# Mutating a nanobody against an Oscillospiraceae pathogenicity locus protein

The target is a pathogenicity locus protein from Oscillospiraceae, possibly a single domain of it: MALTEFRQIPGVGPDMEAHLMSLGLTNLAELAKENPDELYTRDCLQFGQPLDLCILYVFRCAVYYARTPEAQRDPEKLQWSYWKDHKLEEENQ

The starting nanobody, numbered sequentially along its chain, is: QVQLQESGGGLVQPGGSLRLSCAASGSVSSIKGEGWYRQPPGKQREWVATIFSSGRTVYADSVKGRFAISRDNAKNTVYLQMNDLKPEDTAVYYCNALTRDSLSWGQGTQVTVSS

Predicted complex (target, then binder):
Amino acid sequence: MALTEFRQIPGVGPDMEAHLMSLGLTNLAELAKENPDELYTRDCLQFGQPLDLCILYVFRCAVYYARTPEAQRDPEKLQWSYWKDHKLEEENQ
Amino acid sequence: QVQLQESGGGLVQPGGSLRLSCAASGSVSSIKGEGWYRQPPGKQREWVATIFSSGRTVYADSVKGRFAISRDNAKNTVYLQMNDLKPEDTAVYYCNALTRDSLSWGQGTQVTVSS
Repeated sequence: MALTEFRQIPGVGPDMEAHLMSLGLTNLAELAKENPDELYTRDCLQFGQPLDLCILYVFRCAVYYARTPEAQRDPEKLQWSYWKDHKLEEENQ
Repeated sequence: QVQLQESGGGLVQPGGSLRLSCAASGSVSSIKGEGWYRQPPGKQREWVATIFSSGRTVYADSVKGRFAISRDNAKNTVYLQMNDLKPEDTAVYYCNALTRDSLSWGQGTQVTVSS
């Protein structure tokens, strides 16, 4: 059974994969184009209640992963907890 | 707390148009985003459109090019302009709003597209 590309991302298990798919995303190229804070807002609105903020941090990590070539990925930034205090746009400046 | 009230639903013929309104009251300055959802008869509720506090908008594929979401910040009201309506657009339409700590739903407004 093939898994989506999202399962490659640290911190993305079956639940987070389902969140991404429910938002209409199917691959890393689509994910790379997203604003992760907007994904969280859409996810909460669609889910019908505020979601755990850890989900926001995983979205930030996932978009970073999708935008960053493997050779350039910082291991610290592949930990979703890093993104508790950092927005993705700040990391790209 | 944010309270939401939908209006503008009704009966319309295929090809017709309706404009739904979602008026927000209460702690409206804390709203991060607002969305429209619909529940067709006998089906699960489905996403229609979202407007973010930035003003950016996103739409479900089934309504792109036919529906437009917009916001009047002076009136704290979000609109859903629905054009070229089809029988499959028949549903109860709900708006919701996300704040930092809560999510609020409206009570819904019925839209029926029938000849």

All structures and mutation effects here come from computational prediction, not measurement.

## 1. Positions 33 and 103

Combining p.Gly33Asn in CDR1 with p.Leu103Ile in CDR3 gives a large predicted loss, and the starting nanobody remains the parent. No reliable binding arrangement emerges. In the parent, Gly33 grazes target Thr41 and Leu45, while Leu103 lies against Leu45, Gly48 and Gln49. Added bulk at 33 or altered branching at 103 could spoil the fit.

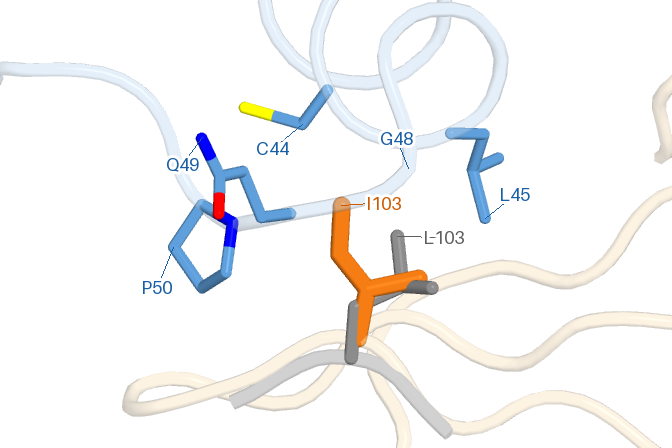
p.Leu103Ile, overlaid on the parent's pose near target Leu45, Gly48 and Gln49, with the old side chain gray, the new orange and target residues blue. Here and below, any dashes link polar atoms that lie close in one sampled model; the text goes by what most predictions agree on, which may be fewer bonds.

## 2. Positions 50, 52 and 98

Together, p.Thr50Pro and p.Phe52Val in CDR2 and p.Leu98Val in CDR3 leave predicted stability essentially unchanged, so the parent stays. Pro50 trades target Arg42 for Leu45 and Gln46, and Val52 keeps phenylalanine's partners, Glu38, Thr41 and Arg42. The shorter Val98 retains Cys44 and Leu45 but loses Thr41 and Pro50. Gains and losses may cancel.

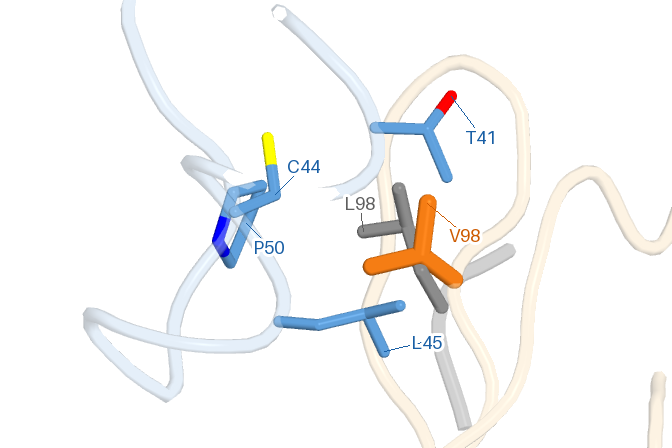
p.Leu98Val beside target Thr41, Cys44, Leu45 and Pro50.

## 3. Positions 98 and 102

Pairing p.Leu98Val with p.Ser102Gly is predicted to destabilize the complex greatly, and neither is kept. The placement becomes uncertain. Ser102 only brushes target Pro50, but glycine may loosen CDR3 just as valine shortens its reach. Val98 was tolerated in design 2, though in different company.

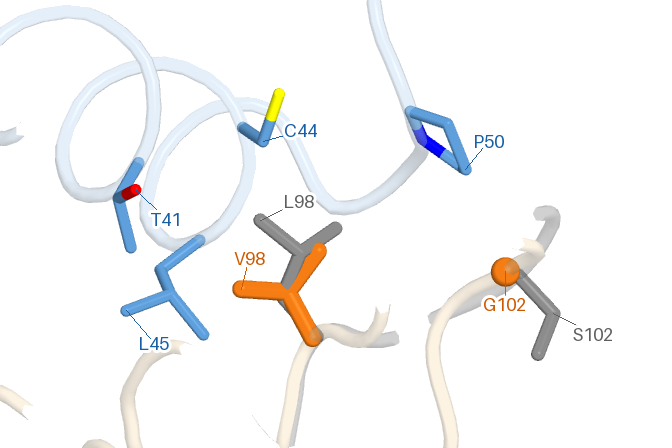
p.Leu98Val and p.Ser102Gly with target Thr41, Cys44, Leu45 and Pro50.

## 4. Positions 33, 52 and 103

The mutations p.Gly33Asp, p.Phe52Asn and p.Leu103Met bring a large predicted loss and are dropped. Without a dependable model, blame is hard to assign. Asp33 puts a charge near hydrophobic target Leu45, and Asn52 removes nonpolar surface from the helix bearing Glu38, Thr41 and Arg42.

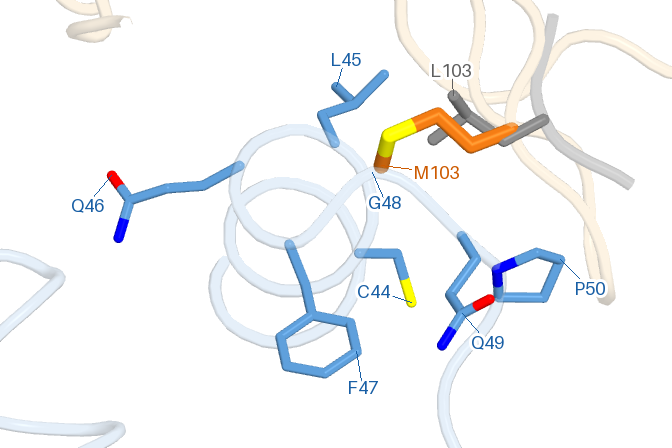
p.Leu103Met overlaid on the parent's pose, near target Cys44 through Pro50.

## 5. Positions 32 and 52

With p.Lys32Asp in CDR1 and p.Phe52Leu, the predicted gain is large, and this design becomes the parent. The direct contacts hardly explain it: residue 32 still skims target Thr41, and Leu52 meets the same residues as phenylalanine.

The pair may instead let the nanobody settle differently. Its Tyr37 gains a hydrogen bond to the target's Gly48 backbone, Trp47 reaches Gln46, and Thr50 moves from Arg42 to Leu45, although Arg56 loses its salt bridge to Glu38.

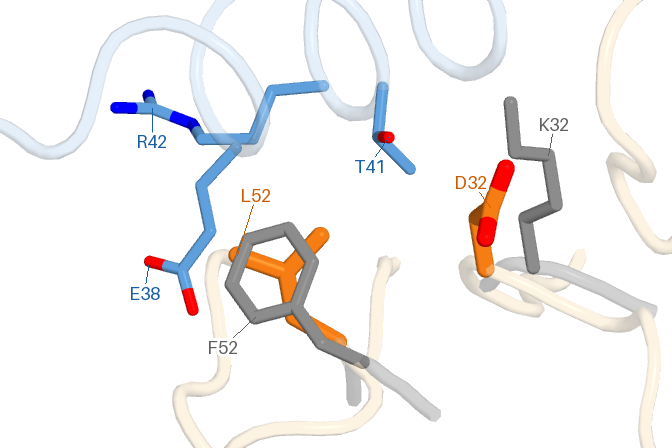
p.Phe52Leu and p.Lys32Asp with target Glu38, Thr41 and Arg42.

## 6. Positions 32, 34 and 103

Introducing p.Asp32Thr, p.Glu34Val and p.Leu103Met is predicted to stabilize the complex, and all three pass into the new parent. Thr32 hydrogen-bonds to target Thr41. Leu103 had been touching Gly48, Gln49 and Pro50; the longer, flexible methionine also reaches Cys44 and Leu45. Val34 remains at the edge of Leu45 but removes a charge beside it. Any of these could contribute.

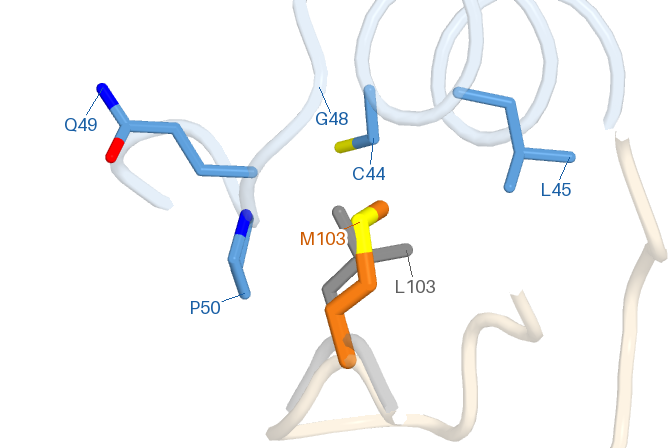
p.Leu103Met against target Cys44, Leu45, Gly48, Gln49 and Pro50.

## 7. Positions 56 and 98

A large predicted loss follows p.Arg56Lys in CDR2 with p.Leu98Gly, so the parent stands. Lys56 preserves arginine's salt bridge to target Glu34, making position 98 the likelier cause. Glycine gives up leucine's hold on Thr41, Cys44 and Pro50 and scarcely reaches Leu45. The nanobody's Tyr37 also loses hydrogen bonds to the Gln46 and Gly48 backbone.

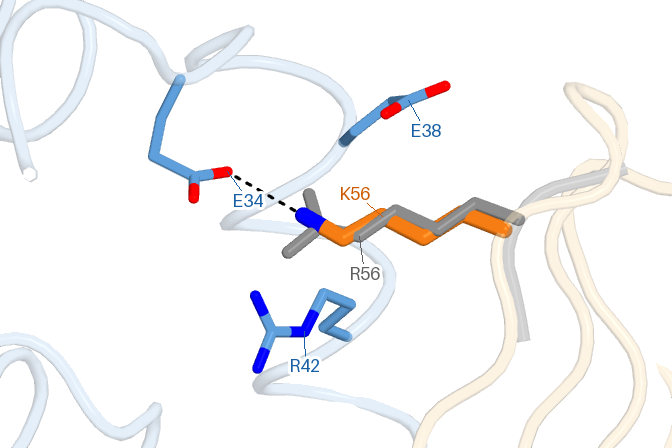
p.Arg56Lys with target Glu34, Glu38 and Arg42.

## 8. Positions 35 and 58

The pair p.Gly35Ala in CDR1 and p.Val58Ala in CDR2 is predicted to destabilize the complex and is discarded. Ala35 makes fuller contact with target Leu45, but Ala58 largely loses valine's contact with Arg42. Thr32's hydrogen bond and Met103's contact with Cys44 also vanish, perhaps because the added methyl nudges the partners apart.

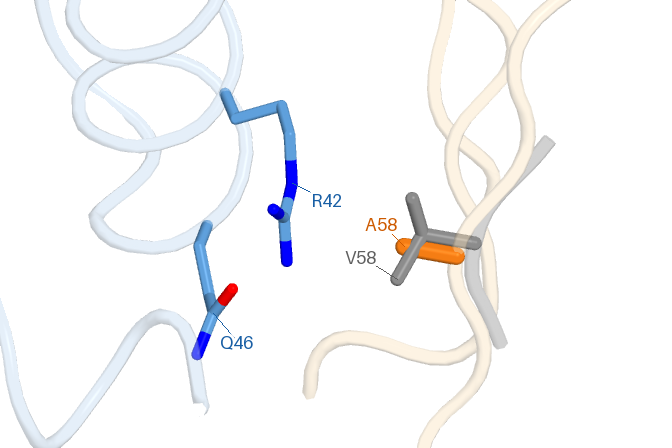
p.Val58Ala near target Arg42 and Gln46.

## 9. Positions 35 and 96

Making p.Gly35His with p.Asn96Met in CDR3 produces a large predicted loss; neither is retained. The prediction settles on no trustworthy complex. Both original residues sit at the fringe of target Leu45, where larger side chains may lack room.

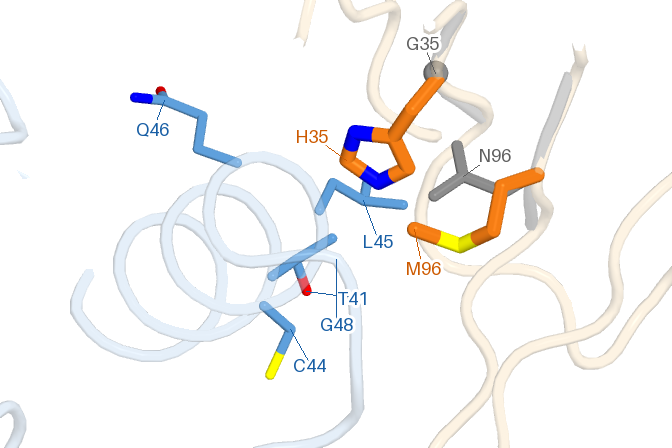
p.Gly35His and p.Asn96Met overlaid on the parent's pose, around target Cys44, Leu45 and Gln46.

## 10. Positions 52 and 54

In CDR2, p.Leu52Trp and p.Ser54Thr are predicted to destabilize the complex severely and are set aside. No convincing pose remains. Tryptophan may be too bulky for leucine's place against target Glu38, Thr41 and Arg42, and threonine could disturb Ser54's hydrogen bond to Glu38.

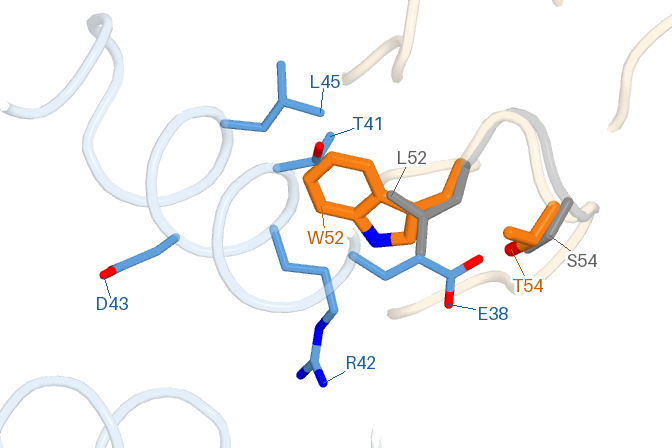
p.Leu52Trp and p.Ser54Thr overlaid on the parent's pose, near target Glu38, Thr41 and Arg42.

## 11. Positions 33 and 96

For p.Gly33Asp with p.Asn96Thr, the predicted loss is large, leaving the parent in place. The docking is again unreliable. Aspartate adds bulk and charge beside target Thr41 and Leu45, though the branched Thr96 may also fit poorly near Leu45.

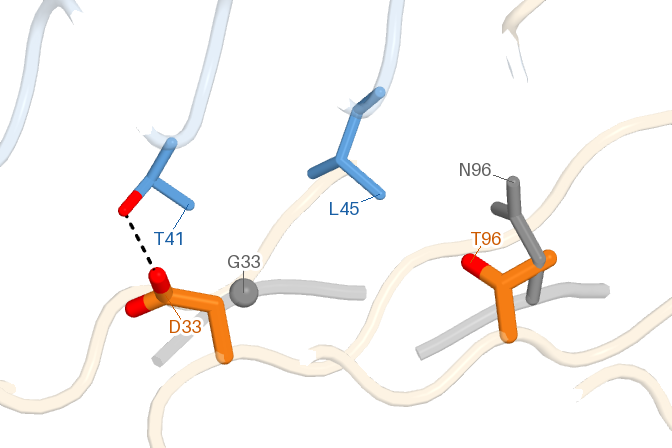
p.Gly33Asp and p.Asn96Thr with target Thr41 and Leu45.

## 12. Positions 33 and 56

Installing p.Gly33Glu and p.Arg56Glu causes a large predicted loss, and both are abandoned. With no credible pose to inspect, the parent offers the clues: glutamate at 33 could crowd target Thr41 and Leu45, while at 56 it would face target Glu34 with a like charge.

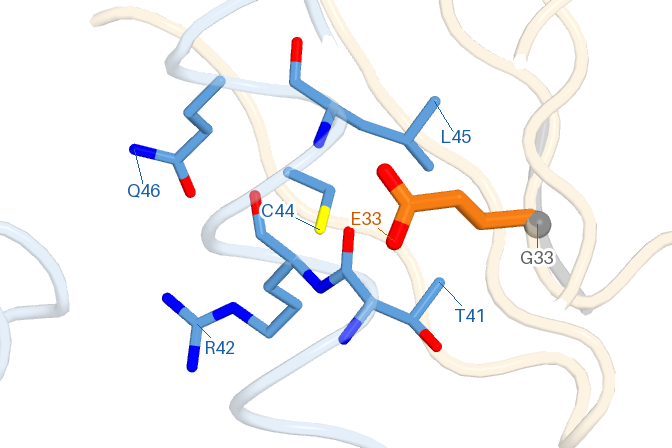
p.Gly33Glu overlaid on the parent's pose, near target Thr41, Arg42 and Leu45.

## 13. Positions 32 and 52

The combination of p.Thr32Ser and p.Leu52Phe is predicted to destabilize the complex strongly and is not adopted. Serine loses the hydrogen bond to target Thr41 despite keeping a hydroxyl. Phe52 touches the same residues as leucine, yet Tyr37 lets go of target Gly48 and Thr50 of Leu45. This partly reverses design 5, suggesting that the smaller leucine seats the nanobody better.

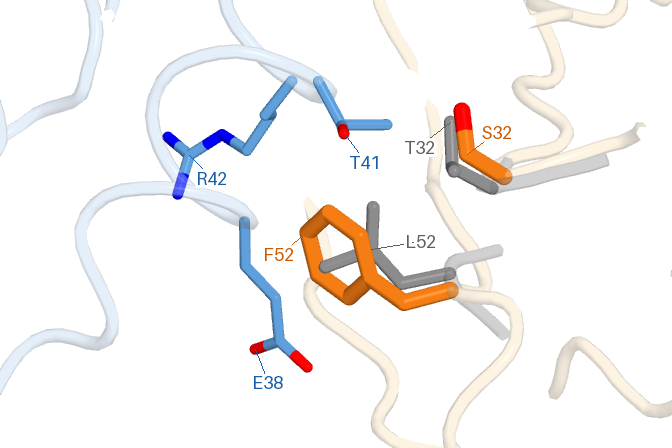
p.Leu52Phe and p.Thr32Ser with target Glu38, Thr41 and Arg42.

## 14. Positions 34, 35 and 50

Together, p.Val34Phe, p.Gly35Leu and p.Thr50Ala yield a large predicted loss, so the parent is unchanged. The binding mode is unresolved. All three positions border target Leu45: the enlargements may crowd it, while alanine probably sacrifices threonine's contact.

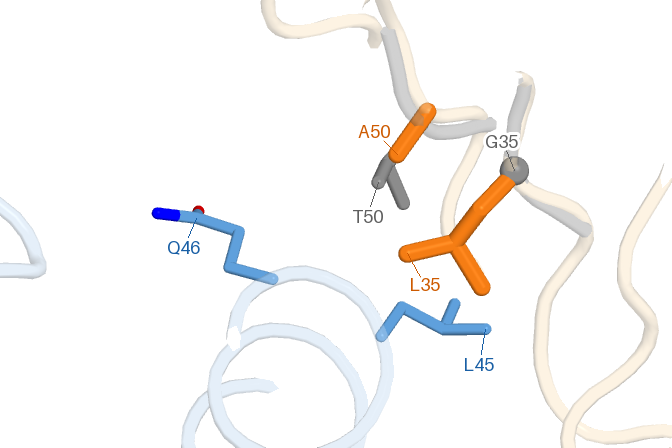
p.Gly35Leu and p.Thr50Ala overlaid on the parent's pose, beside target Leu45 and Gln46.

## 15. Positions 54 and 102

Exchanging serines through p.Ser54Asn and p.Ser102Asn gives a predicted loss, and neither carries forward. Asn54 still hydrogen-bonds to target Glu38, and Asn102 still only brushes Pro50. The contacts do not explain the decline.

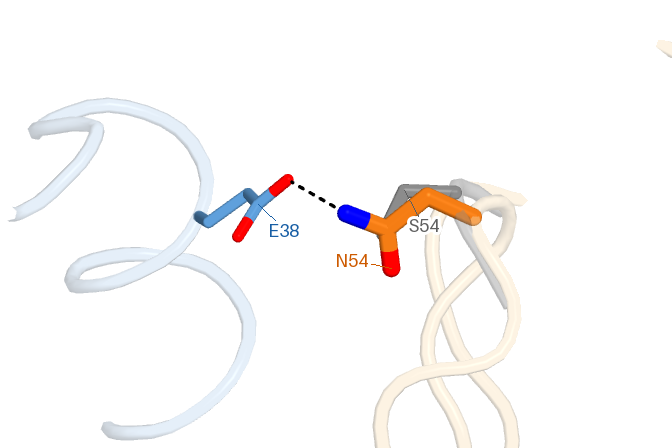
p.Ser54Asn with target Glu38.

## 16. Positions 33, 35 and 58

Applying p.Gly33Ser, p.Gly35Met and p.Val58Glu is predicted to destabilize the complex greatly, and the parent is retained. Glu58 might in principle pair with target Arg42, but no well-defined complex appears. Filling the spaces that both glycines leave beside Leu45 is a plausible cause.

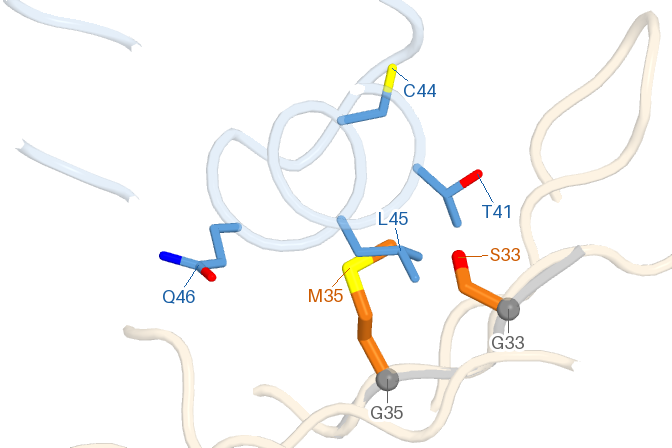
p.Gly33Ser and p.Gly35Met overlaid on the parent's pose, near target Thr41, Cys44, Leu45 and Gln46.

## 17. Positions 50 and 56

With p.Thr50Ile and p.Arg56Glu comes a predicted loss, and the pair is dropped. Ile50 adds contact with target Gln46, but Glu56 replaces the salt bridge with likely repulsion from Glu34 and Glu38, and Thr32's hydrogen bond disappears. That a pose survives with Glu56 suggests Glu33 contributed to the steeper loss in design 12.

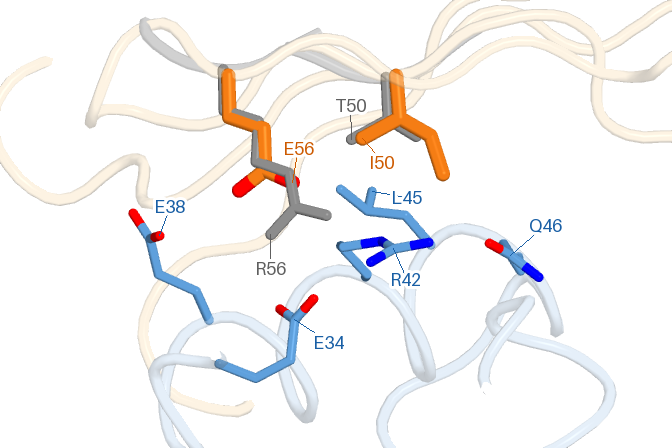
p.Arg56Glu and p.Thr50Ile with target Glu34, Glu38, Arg42, Leu45 and Gln46.

## 18. Positions 34, 101 and 103

The mutations p.Val34Glu, p.Asp101Leu and p.Met103Val lead to a large predicted loss and are not kept. Val103 holds target Gly48, Gln49 and Pro50 but falls short of Cys44 and Leu45. Leu101 adds only a glancing touch on Pro50, a charge returns beside Leu45, and Thr32 loses its hydrogen bond.

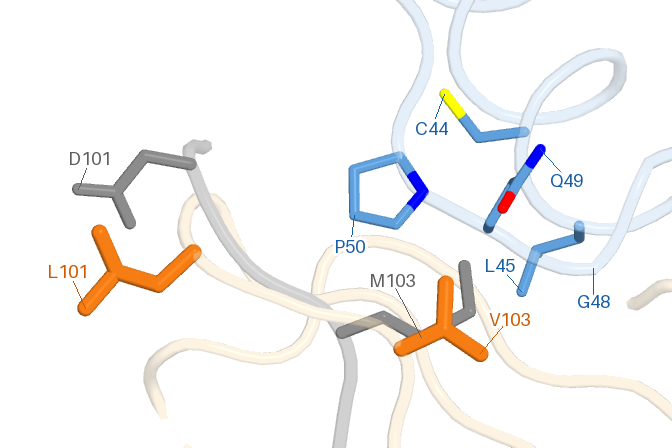
p.Met103Val and p.Asp101Leu near target Cys44, Leu45 and Pro50.

## 19. Positions 32, 34 and 103

Combining p.Thr32Asp, p.Val34Glu and p.Met103Val is predicted to destabilize the complex sharply, so the parent stays. The hydrogen bond to target Thr41 goes, as do residue 103's contacts with Cys44 and Leu45. This sequence is design 5 with valine instead of leucine at 103, and it trails the parent by more than design 5 does, suggesting valine is too short.

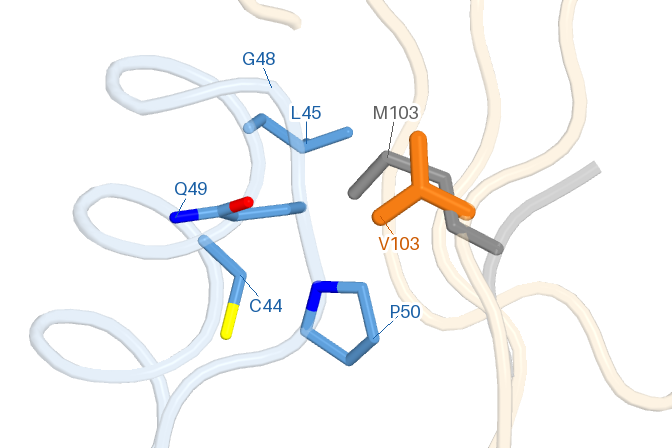
p.Met103Val with target Cys44, Leu45, Gly48, Gln49 and Pro50.

## What the predictions favor

Design 6 is the best overall, carrying p.Lys32Thr, p.Glu34Val, p.Phe52Leu and p.Leu103Met. Its predicted gain over the start is large, though its modelled interface is only moderately certain.

Its sequence is: QVQLQESGGGLVQPGGSLRLSCAASGSVSSITGVGWYRQPPGKQREWVATILSSGRTVYADSVKGRFAISRDNAKNTVYLQMNDLKPEDTAVYYCNALTRDSMSWGQGTQVTVSS

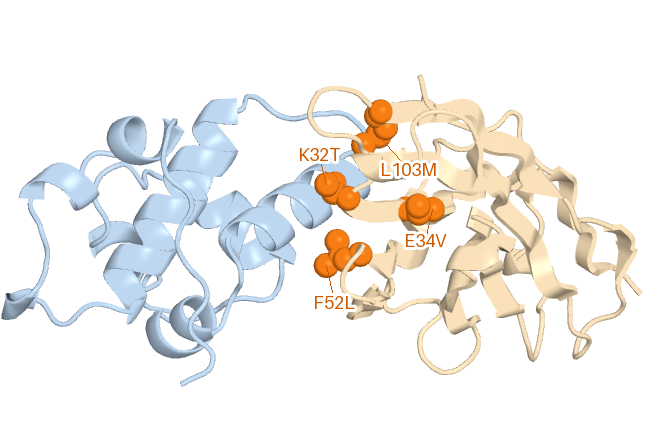
The final complex, with the target pale blue, the nanobody pale orange and side chains differing from the start as orange spheres.

The predictions favor a nanobody that closes around target Leu45 and the loop that follows. Leu98 and Met103 supply long hydrophobic side chains, Thr50 rests against Leu45, and framework Tyr37 hydrogen-bonds to the backbone of Leu45, Gln46 and Gly48, flanked by Trp47 and Trp105.

Along the target helix, they favor a medium aliphatic residue at 52, valine at 58 against Arg42, Thr32 and Ser54 as hydrogen-bond partners for Thr41 and Glu38, and a positive charge at 56 facing Glu34. An uncharged residue appears to suit nanobody position 34.

They disfavor replacing Gly33 or Gly35, aromatic bulk at 52, an acid at 56, removing the side chain at 98 and shortening the one at 103. Because every design changes several residues, these preferences remain inferences.